# A nanobody against a Variovorax DUF1653 protein

A surface that mixes aromatic and aliphatic side chains with polar and charged ones poses a double problem: a binder must cover the greasy parts while leaving the polar groups access to water or a partner. Such a site, spread over strands and a helix, was the subject here, on a DUF1653 domain-containing protein from an unclassified Variovorax. The binder was a 113-residue nanobody. All structures and binding outcomes came from computational prediction, and none was measured.

Target sequence: MLTAVPTYFRHTDGGIYALTCFGKHTEDASNVVVYRHVWPFEPDTWVRPASEWLSRFKHIPEAEVIKALKGDREAAQAAITAAKAKRRAAAASQ

Starting nanobody: EVQLVESGGGVVQPGGSLRLSCVASRITGPLLMMAWYRQTPGNQRDWLATILLSGLTDYADSVKGRFTVSRDNAKNTVYLQMNSLRPEDTALYYCRDYSSGYWGQGTLVTVSS

Here is the predicted structure of the unmutated complex.
Amino acid sequence: MLTAVPTYFRHTDGGIYALTCFGKHTEDASNVVVYRHVWPFEPDTWVRPASEWLSRFKHIPEAEVIKALKGDREAAQAAITAAKAKRRAAAASQ
Amino acid sequence: EVQLVESGGGVVQPGGSLRLSCVASRITGPLLMMAWYRQTPGNQRDWLATILLSGLTDYADSVKGRFTVSRDNAKNTVYLQMNSLRPEDTALYYCRDYSSGYWGQGTLVTVSS
């Protein structure tokens, strides 16, 4: 059996997530990835199409996660909120 | 349960090239997300590269530009092309199927003059 050591990823907006598992969407059998938020917002579990994973997420080592957890949570939250707003404004202009 | 078999390892001189293969069998669905790792004695396995079923890829900085991951979905095979090999690339190389969490048994690469 494999270890339970988490595999961590950073989203393009800056948040840190851990990969949980893969599944199938019941309505169309499409493949999905299940993942959870780690930093800097509250824990939550999310699902997205598996085909999109590497367009949004980059593998990061655990050492980077440990460093982030010691950082300024509110500053990180503000930076990510701003990045999300900028990305959404750009998408709306299309 | 999925079975992964790596091959293509061997002894090569610095600056040389090798191509590794990872053949998957006993699968119950498509290989959605596959990765290559390597391990030296006494250390944790280091992530090298990931490839999605779609062909999207990502690489660790230490190998970017030298290693290329690819796949042949008809053969359930993932490849790692390794160029400009260095002595520090000497390791046991593993593939991993993220859907099942399983690893292969590894193939040894030795880079020495």
């Amino acid at each position: 059996m494999l270890t339970a050591v988490p595999t961590y990823f950073r989203h393009t907006d800056g948040g840190i997530y851990a990969l949980t598992c893969f599944g199938k969407h019941t309505e169309d059998a499409s493949n999905v990835v299940v993942y959870r938020h780690v930093w800097p917002f509250e824990p939550d579990t999310w699902v997205r199409p598996a085909s999109e994973w590497l367009s949004r997420f980059k593998h990061i080592p655990e050492a980077e996660v440990i460093k982030a957890l010691k950082g300024d949570r509110e500053a990180a939250q503000a930076a990510i909120t701003a990045a999300k707003a900028k990305r959404r404004a750009a998408a709306a202009s299309q | 349960e999925v079975q992964l078999v790596e091959s293509g390892g061997g002894v090569v001189q610095p600056g040389g090239s090798l191509r590794l293969s990872c053949v998957a069998s006993r699968i119950t669905g498509p290989l959605l997300m596959m990765a290559w790792y390597r391990q030296t004695p006494g250390n944790q396995r280091d992530w090298l590269a990931t490839i999605l079923l779609s062909g999207l890829t990502d690489y660790a900085d230490s190998v970017k530009g030298r290693f290329t991951v690819s796949r042949d979905n008809a053969k359930n095979t993932v490849y790692l092309q390794m160029n400009s090999l260095r002595p520090e690339d000497t390791a046991l190389y593993y593939c991993r199927d993220y859907s099942s969490g399983y690893w292969g048994q590894g193939t040894l690469v030795t880079v020495s003059s």

Numbering is sequential along each chain and follows no antibody scheme. Every substitution was made in the binder, on the best design up to that point, called the parent.

In the starting model, binder L32, M33 and Y98 gathered around target F22, while binder T50, L52 and D58 surrounded target L54. Binder D58 also paired with target K58, R96 hydrogen-bonded to target T7, and framework W47 rested against target H59.

## The strand face and the loop margins

The first design made Y98→M in CDR3, where the tyrosine lay across target T7, L19 and F22. In this variant, the predicted interaction with the target was greatly weakened. No reliable binding pose emerged. Methionine is also hydrophobic, so the broad, rigid ring probably supplied something that a flexible chain could not.

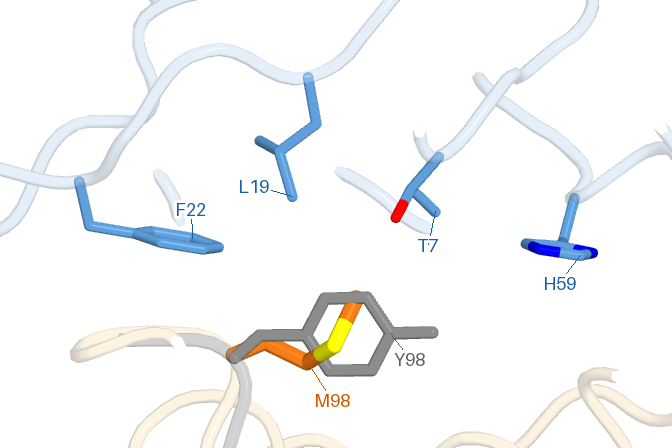
Y98→M near target T7, L19, F22 and H59, with the old side chain gray, the new one orange and target residues blue. In every panel, a dashed line is a polar contact in that particular model; some don't hold up in repeat predictions, and the text doesn't count them.

L56→S changed a CDR2 leucine that only grazed target S51, L54 and S55. With serine there, engagement with the target was predicted to be enhanced, and this design became the parent. The serine just brushed target L54. Binder S99 gained contact with target F22, while binder M33 lost target F9 and L52 lost target W53. A small polar residue may have suited this partly exposed edge better than a poorly buried leucine.

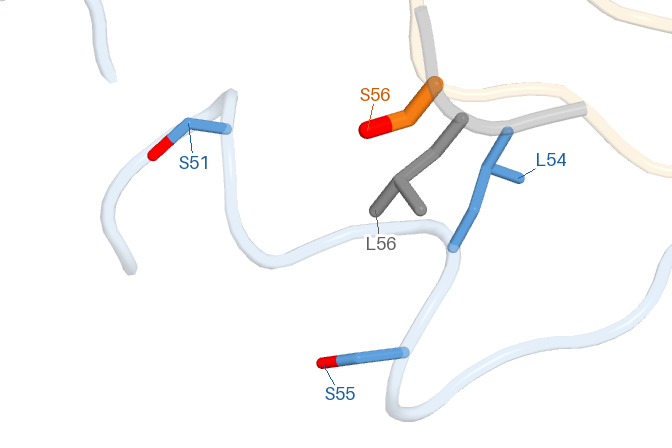
L56→S beside target S51, L54 and S55.

The next design combined T28→F in CDR1 with L53→S in CDR2, replacing residues that had no lasting contact with the target. With both introduced, predicted affinity held about steady, and the parent was retained. Neither new side chain engaged the target, which suggested that both positions lay outside the working interface.

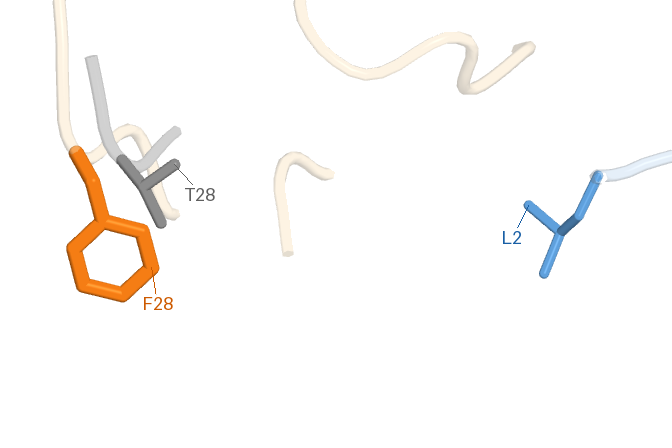
T28→F, shown with target L2.

S99→G removed the CDR3 side chain that rested against target F22. The result was a better predicted binder, which became the parent. Glycine only skimmed F22, but binder L32 now reached target A50. Losing a hydroxyl beside an aromatic ring, or gaining backbone freedom, may have let the loops settle more closely.

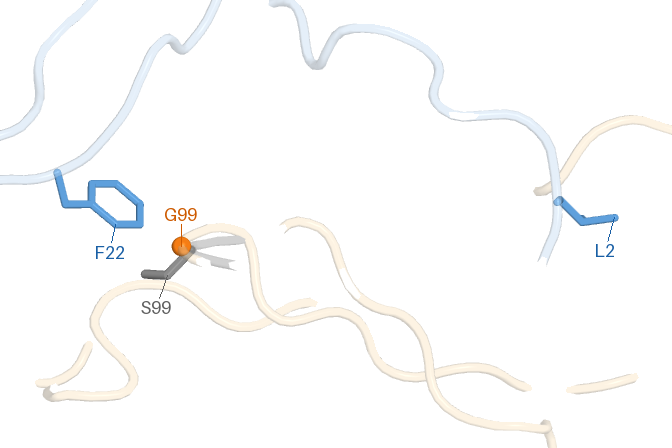
S99→G, shown with target L2 and F22.

## Around target F22, W53 and L54

L52→K and Y98→K were made together, replacing the leucine against target L54 and the tyrosine over target T7, L19 and F22. The pair pushed predicted binding sharply downward. The complex could not be modelled with confidence. Burying lysine against nonpolar surface is costly, and either position could have suffered, although the earlier methionine result suggested that losing Y98 might have been enough.

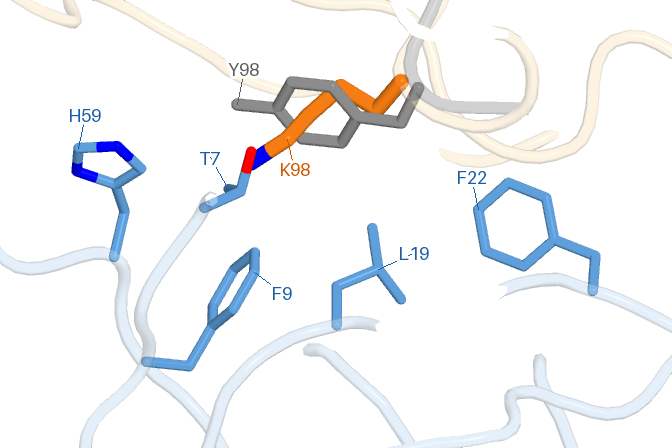
Y98→K near target T7, F9, L19, F22 and H59, with the variant laid onto the parent's pose.

M33→W changed the CDR1 methionine that contacted target F22 and W53. In this variant, the modelled interaction was severely weakened. There was no dependable pose to inspect. Methionine can bend to fit between aromatic rings, whereas the large, rigid indole probably lacked room.

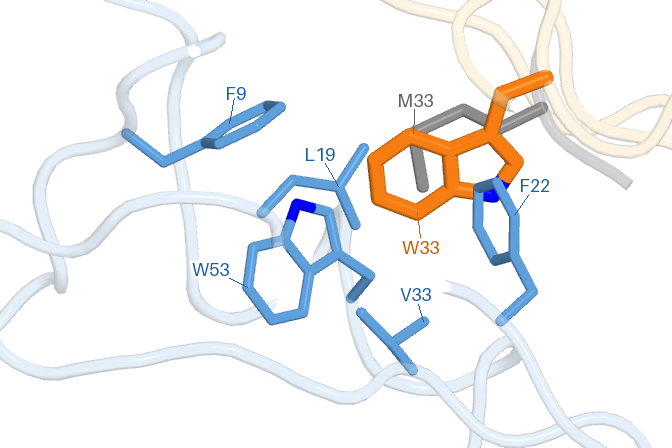
M33→W among target F9, L19, F22, V33 and W53.

Another design paired L52→M with Y59→F in CDR2. The leucine touched target L54, and the tyrosine's backbone hydrogen-bonded to target K58. The nanobody was expected to engage the target better with these substitutions, and both were carried forward. M52 contacted target W53 as well as L54, while F59 kept the backbone bond, which did not require the tyrosine hydroxyl. Methionine's longer reach was a plausible explanation, but neither substitution was tested alone.

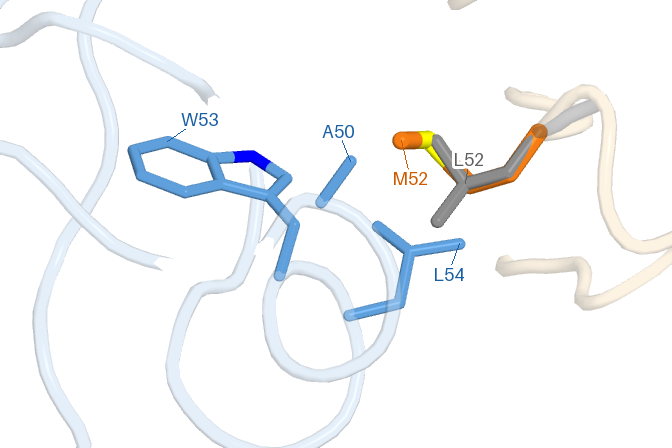
L52→M beside target A50, W53 and L54.

D58→F replaced an aspartate that lay against target L54 and formed a salt bridge with target K58. With phenylalanine introduced, computed affinity fell steeply. The prediction gave no trustworthy placement of the binder. Although a ring might seem a good neighbour for leucine, it removed the lysine's charge partner and may also have crowded the site.

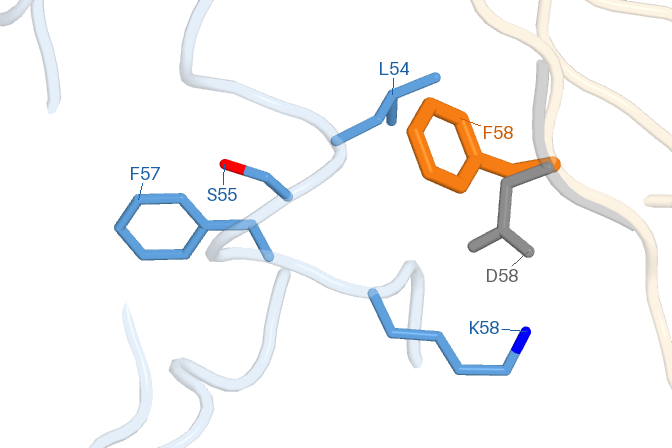
D58→F near target L54, S55, F57 and K58, with the variant laid onto the parent's pose.

## CDR1 and the interface rim

L32→P altered the CDR1 residue that met target F22, N31 and A50. Predicted binding was essentially unchanged, so the parent stayed. Proline kept F22 and N31 but gave up A50, which binder M52 picked up, and binder M33 regained target F9. A compact nonpolar side chain apparently sufficed here, perhaps because its neighbours compensated.

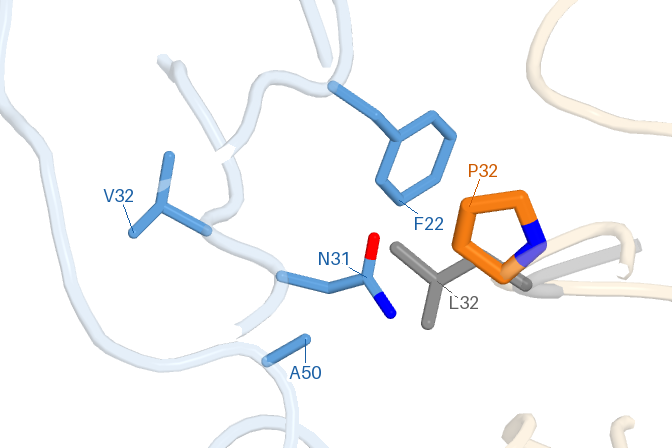
L32→P beside target F22, N31, V32 and A50.

G99→M and Y102→V changed CDR3 residues that lightly touched target F22 and L2, respectively. Together they moved predicted binding downward. Yet M99 now pressed against target F22 and binder M33 reached target F9, while V102 made no lasting contact. Added contact was therefore no guarantee of improvement. Bulk at 99 may have undone the benefit of glycine, though the valine could also have contributed.

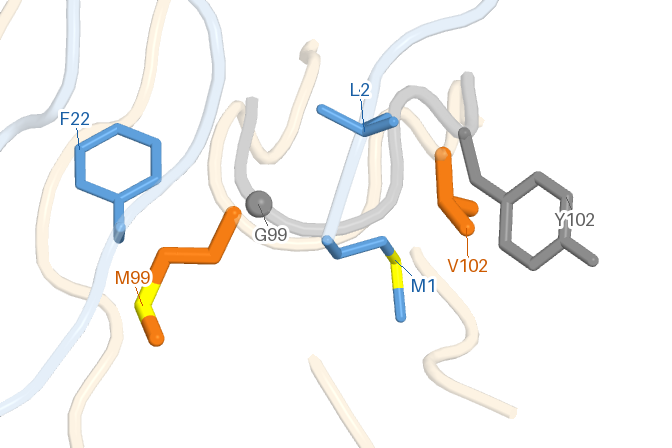
G99→M and Y102→V, shown with target M1, L2 and F22.

L32→G was combined with F59→E. The leucine covered target F22, N31 and A50, and the phenylalanine's backbone bonded to target K58. In this double variant, the predicted interaction was much weaker. No convincing pose was found. Glycine removed the nonpolar surface that proline had preserved, while glutamate replaced a ring with a charge next to binder D58. Either could have been responsible.

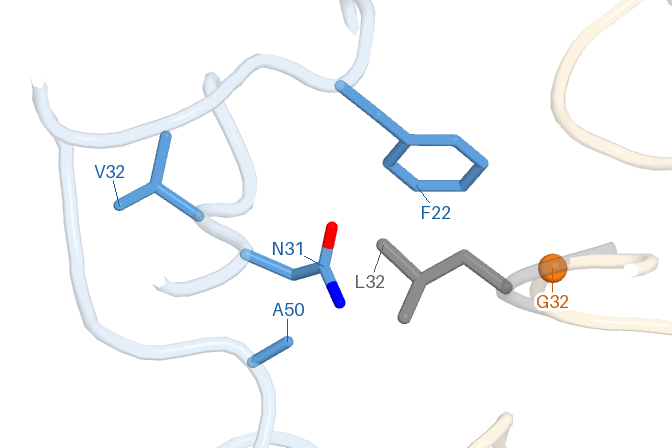
L32→G near target F22, N31, V32 and A50, with the variant laid onto the parent's pose.

S56→R and G101→F enlarged two small residues that had only glancing contact with target L54 and L2, respectively. With both in place, engagement was predicted to be badly impaired. R56 lay against target L54 and S55, and F101 still only brushed target L2. Binder M33 gained target F9, but L32 lost target A50 and M52 lost target W53. Bulk at the rim may have shifted the binder away from the helix, though the two effects could not be separated.

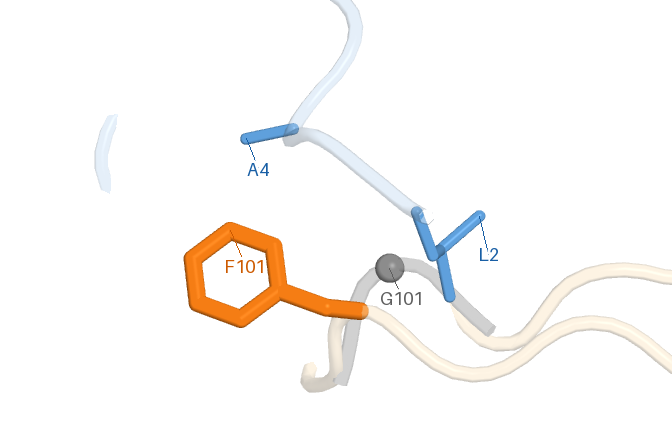
G101→F, shown with target L2 and A4.

M33→E came with Y102→S, replacing the methionine against target F22 and W53 and the tyrosine that grazed target L2. With these introduced, predicted affinity fell. The binder adopted a different pose, in which E33 formed a salt bridge with target R36 and contacted target L69, while S102 had no steady partner. A carboxylate was probably unwelcome between aromatic rings, although the serine's share was unknown. The new salt bridge belonged to another, less favored arrangement.

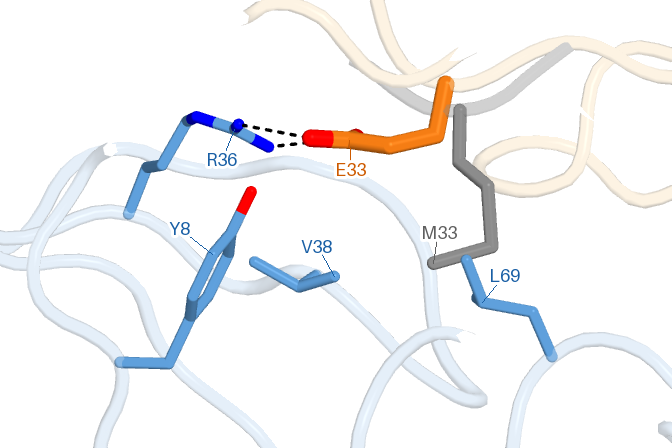
M33→E near target Y8, R36, V38 and L69, with the parent laid onto the new pose.

## The CDR2 strands and the ends of the loops

D58→G removed the side chain that touched target L54 and paired with target K58. This design was a far worse predicted binder. Glycine hardly reached L54, binder T50 lost its contact with that leucine, and the backbone bond from binder F59 to target K58 disappeared. Binder D61 formed a replacement salt bridge with K58, but this did not rescue the design. Since both a larger and a smaller neutral residue fared badly, aspartate probably supplied a well-placed charge that also held its neighbours in register.

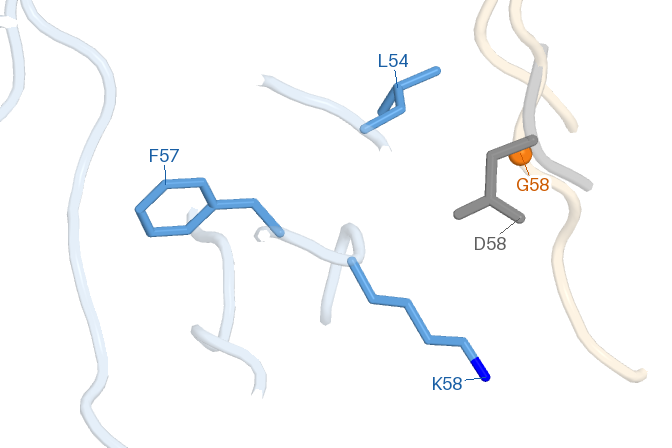
D58→G beside target L54, F57 and K58.

Y102→M, made alone, replaced the tyrosine that skimmed target L2. It moved predicted binding essentially nowhere and was not kept. Methionine made no persistent contact, suggesting that the ring contributed little and that the earlier pairs involving 102 more likely suffered from their other substitutions.

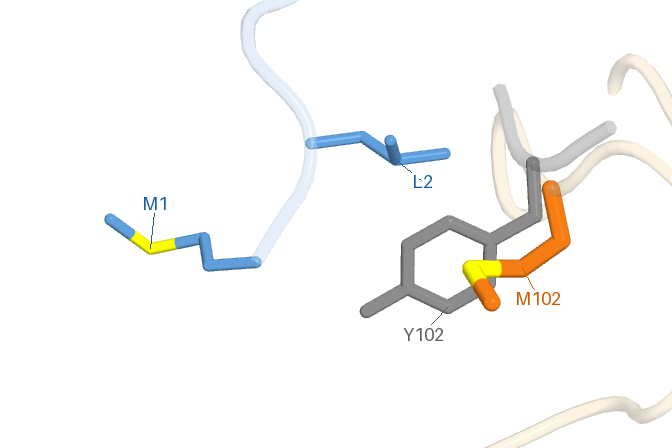
Y102→M, shown with target M1 and L2.

T50→R changed a small CDR2 residue that sat against target L54. In this variant, the computed interaction was drastically weakened. The binder could not be placed reliably. Arginine was probably too long for the space, and would have brought positive charge near both a nonpolar leucine and target K58.

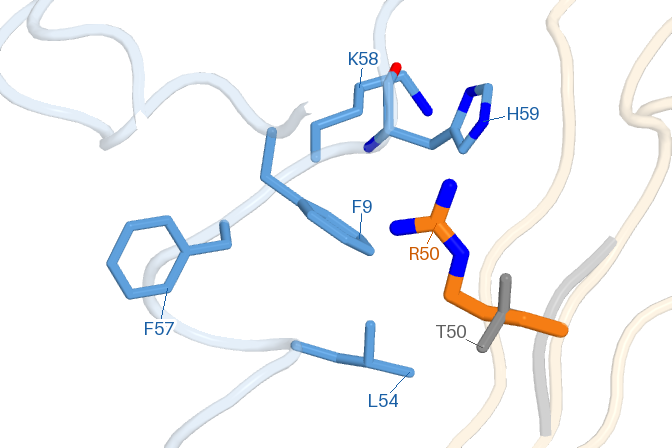
T50→R near target F9, L54, F57, K58 and H59, with the variant laid onto the parent's pose.

L32→I was paired with Y102→K. The leucine met target F22, N31 and A50, and the tyrosine lightly touched target L2. With this pair, engagement was predicted to be enhanced, and both substitutions were kept. I32 held F22 and N31, binder M52 took over A50, and K102 had no steady target contact. Proline had produced a similar handover without a gain, so the contacts did not explain the improvement or show which substitution caused it.

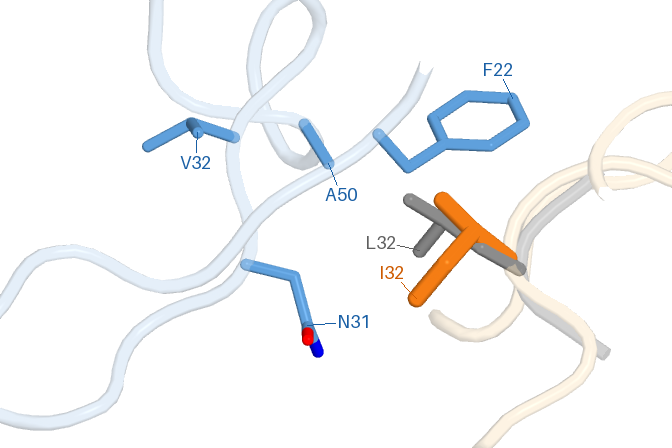
L32→I beside target F22, N31, V32 and A50.

## What the target wants

That design was the best overall. It carried L32→I, L52→M, L56→S, Y59→F, S99→G and Y102→K, had a confidently modelled interface, and was predicted to bind far better than the starting nanobody.

Final nanobody: EVQLVESGGGVVQPGGSLRLSCVASRITGPLIMMAWYRQTPGNQRDWLATIMLSGSTDFADSVKGRFTVSRDNAKNTVYLQMNSLRPEDTALYYCRDYGSGKWGQGTLVTVSS

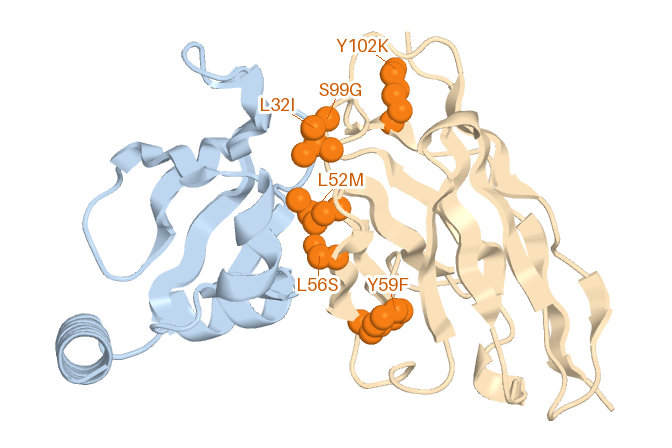
The whole final complex, with the target pale blue, the binder pale orange and side chains that differ from the start as orange spheres.

Around target F22, the predictions favored fitted nonpolar side chains: tyrosine at binder 98, which also covered target T7 and L19; flexible methionine at 33, which reached target W53; and isoleucine, leucine or proline at 32. Against the helix, they favored a small threonine at binder 50 and a hydrophobic residue at 52, where methionine spanned target A50, W53 and L54.

For target K58, they favored aspartate at binder 58, supported by the backbone bond from an aromatic residue at 59. Binder W47 against target H59 and R96 bonded to target T7 were present in both the starting and final models, but were never varied.

At the rim, the predictions favored small residues, serine at binder 56 and glycine at 99, while 28, 53 and 102 appeared tolerant. They argued against charge on the hydrophobic patch, oversized side chains at 33 and 50, added bulk at the rim, and the loss of binder Y98 or D58.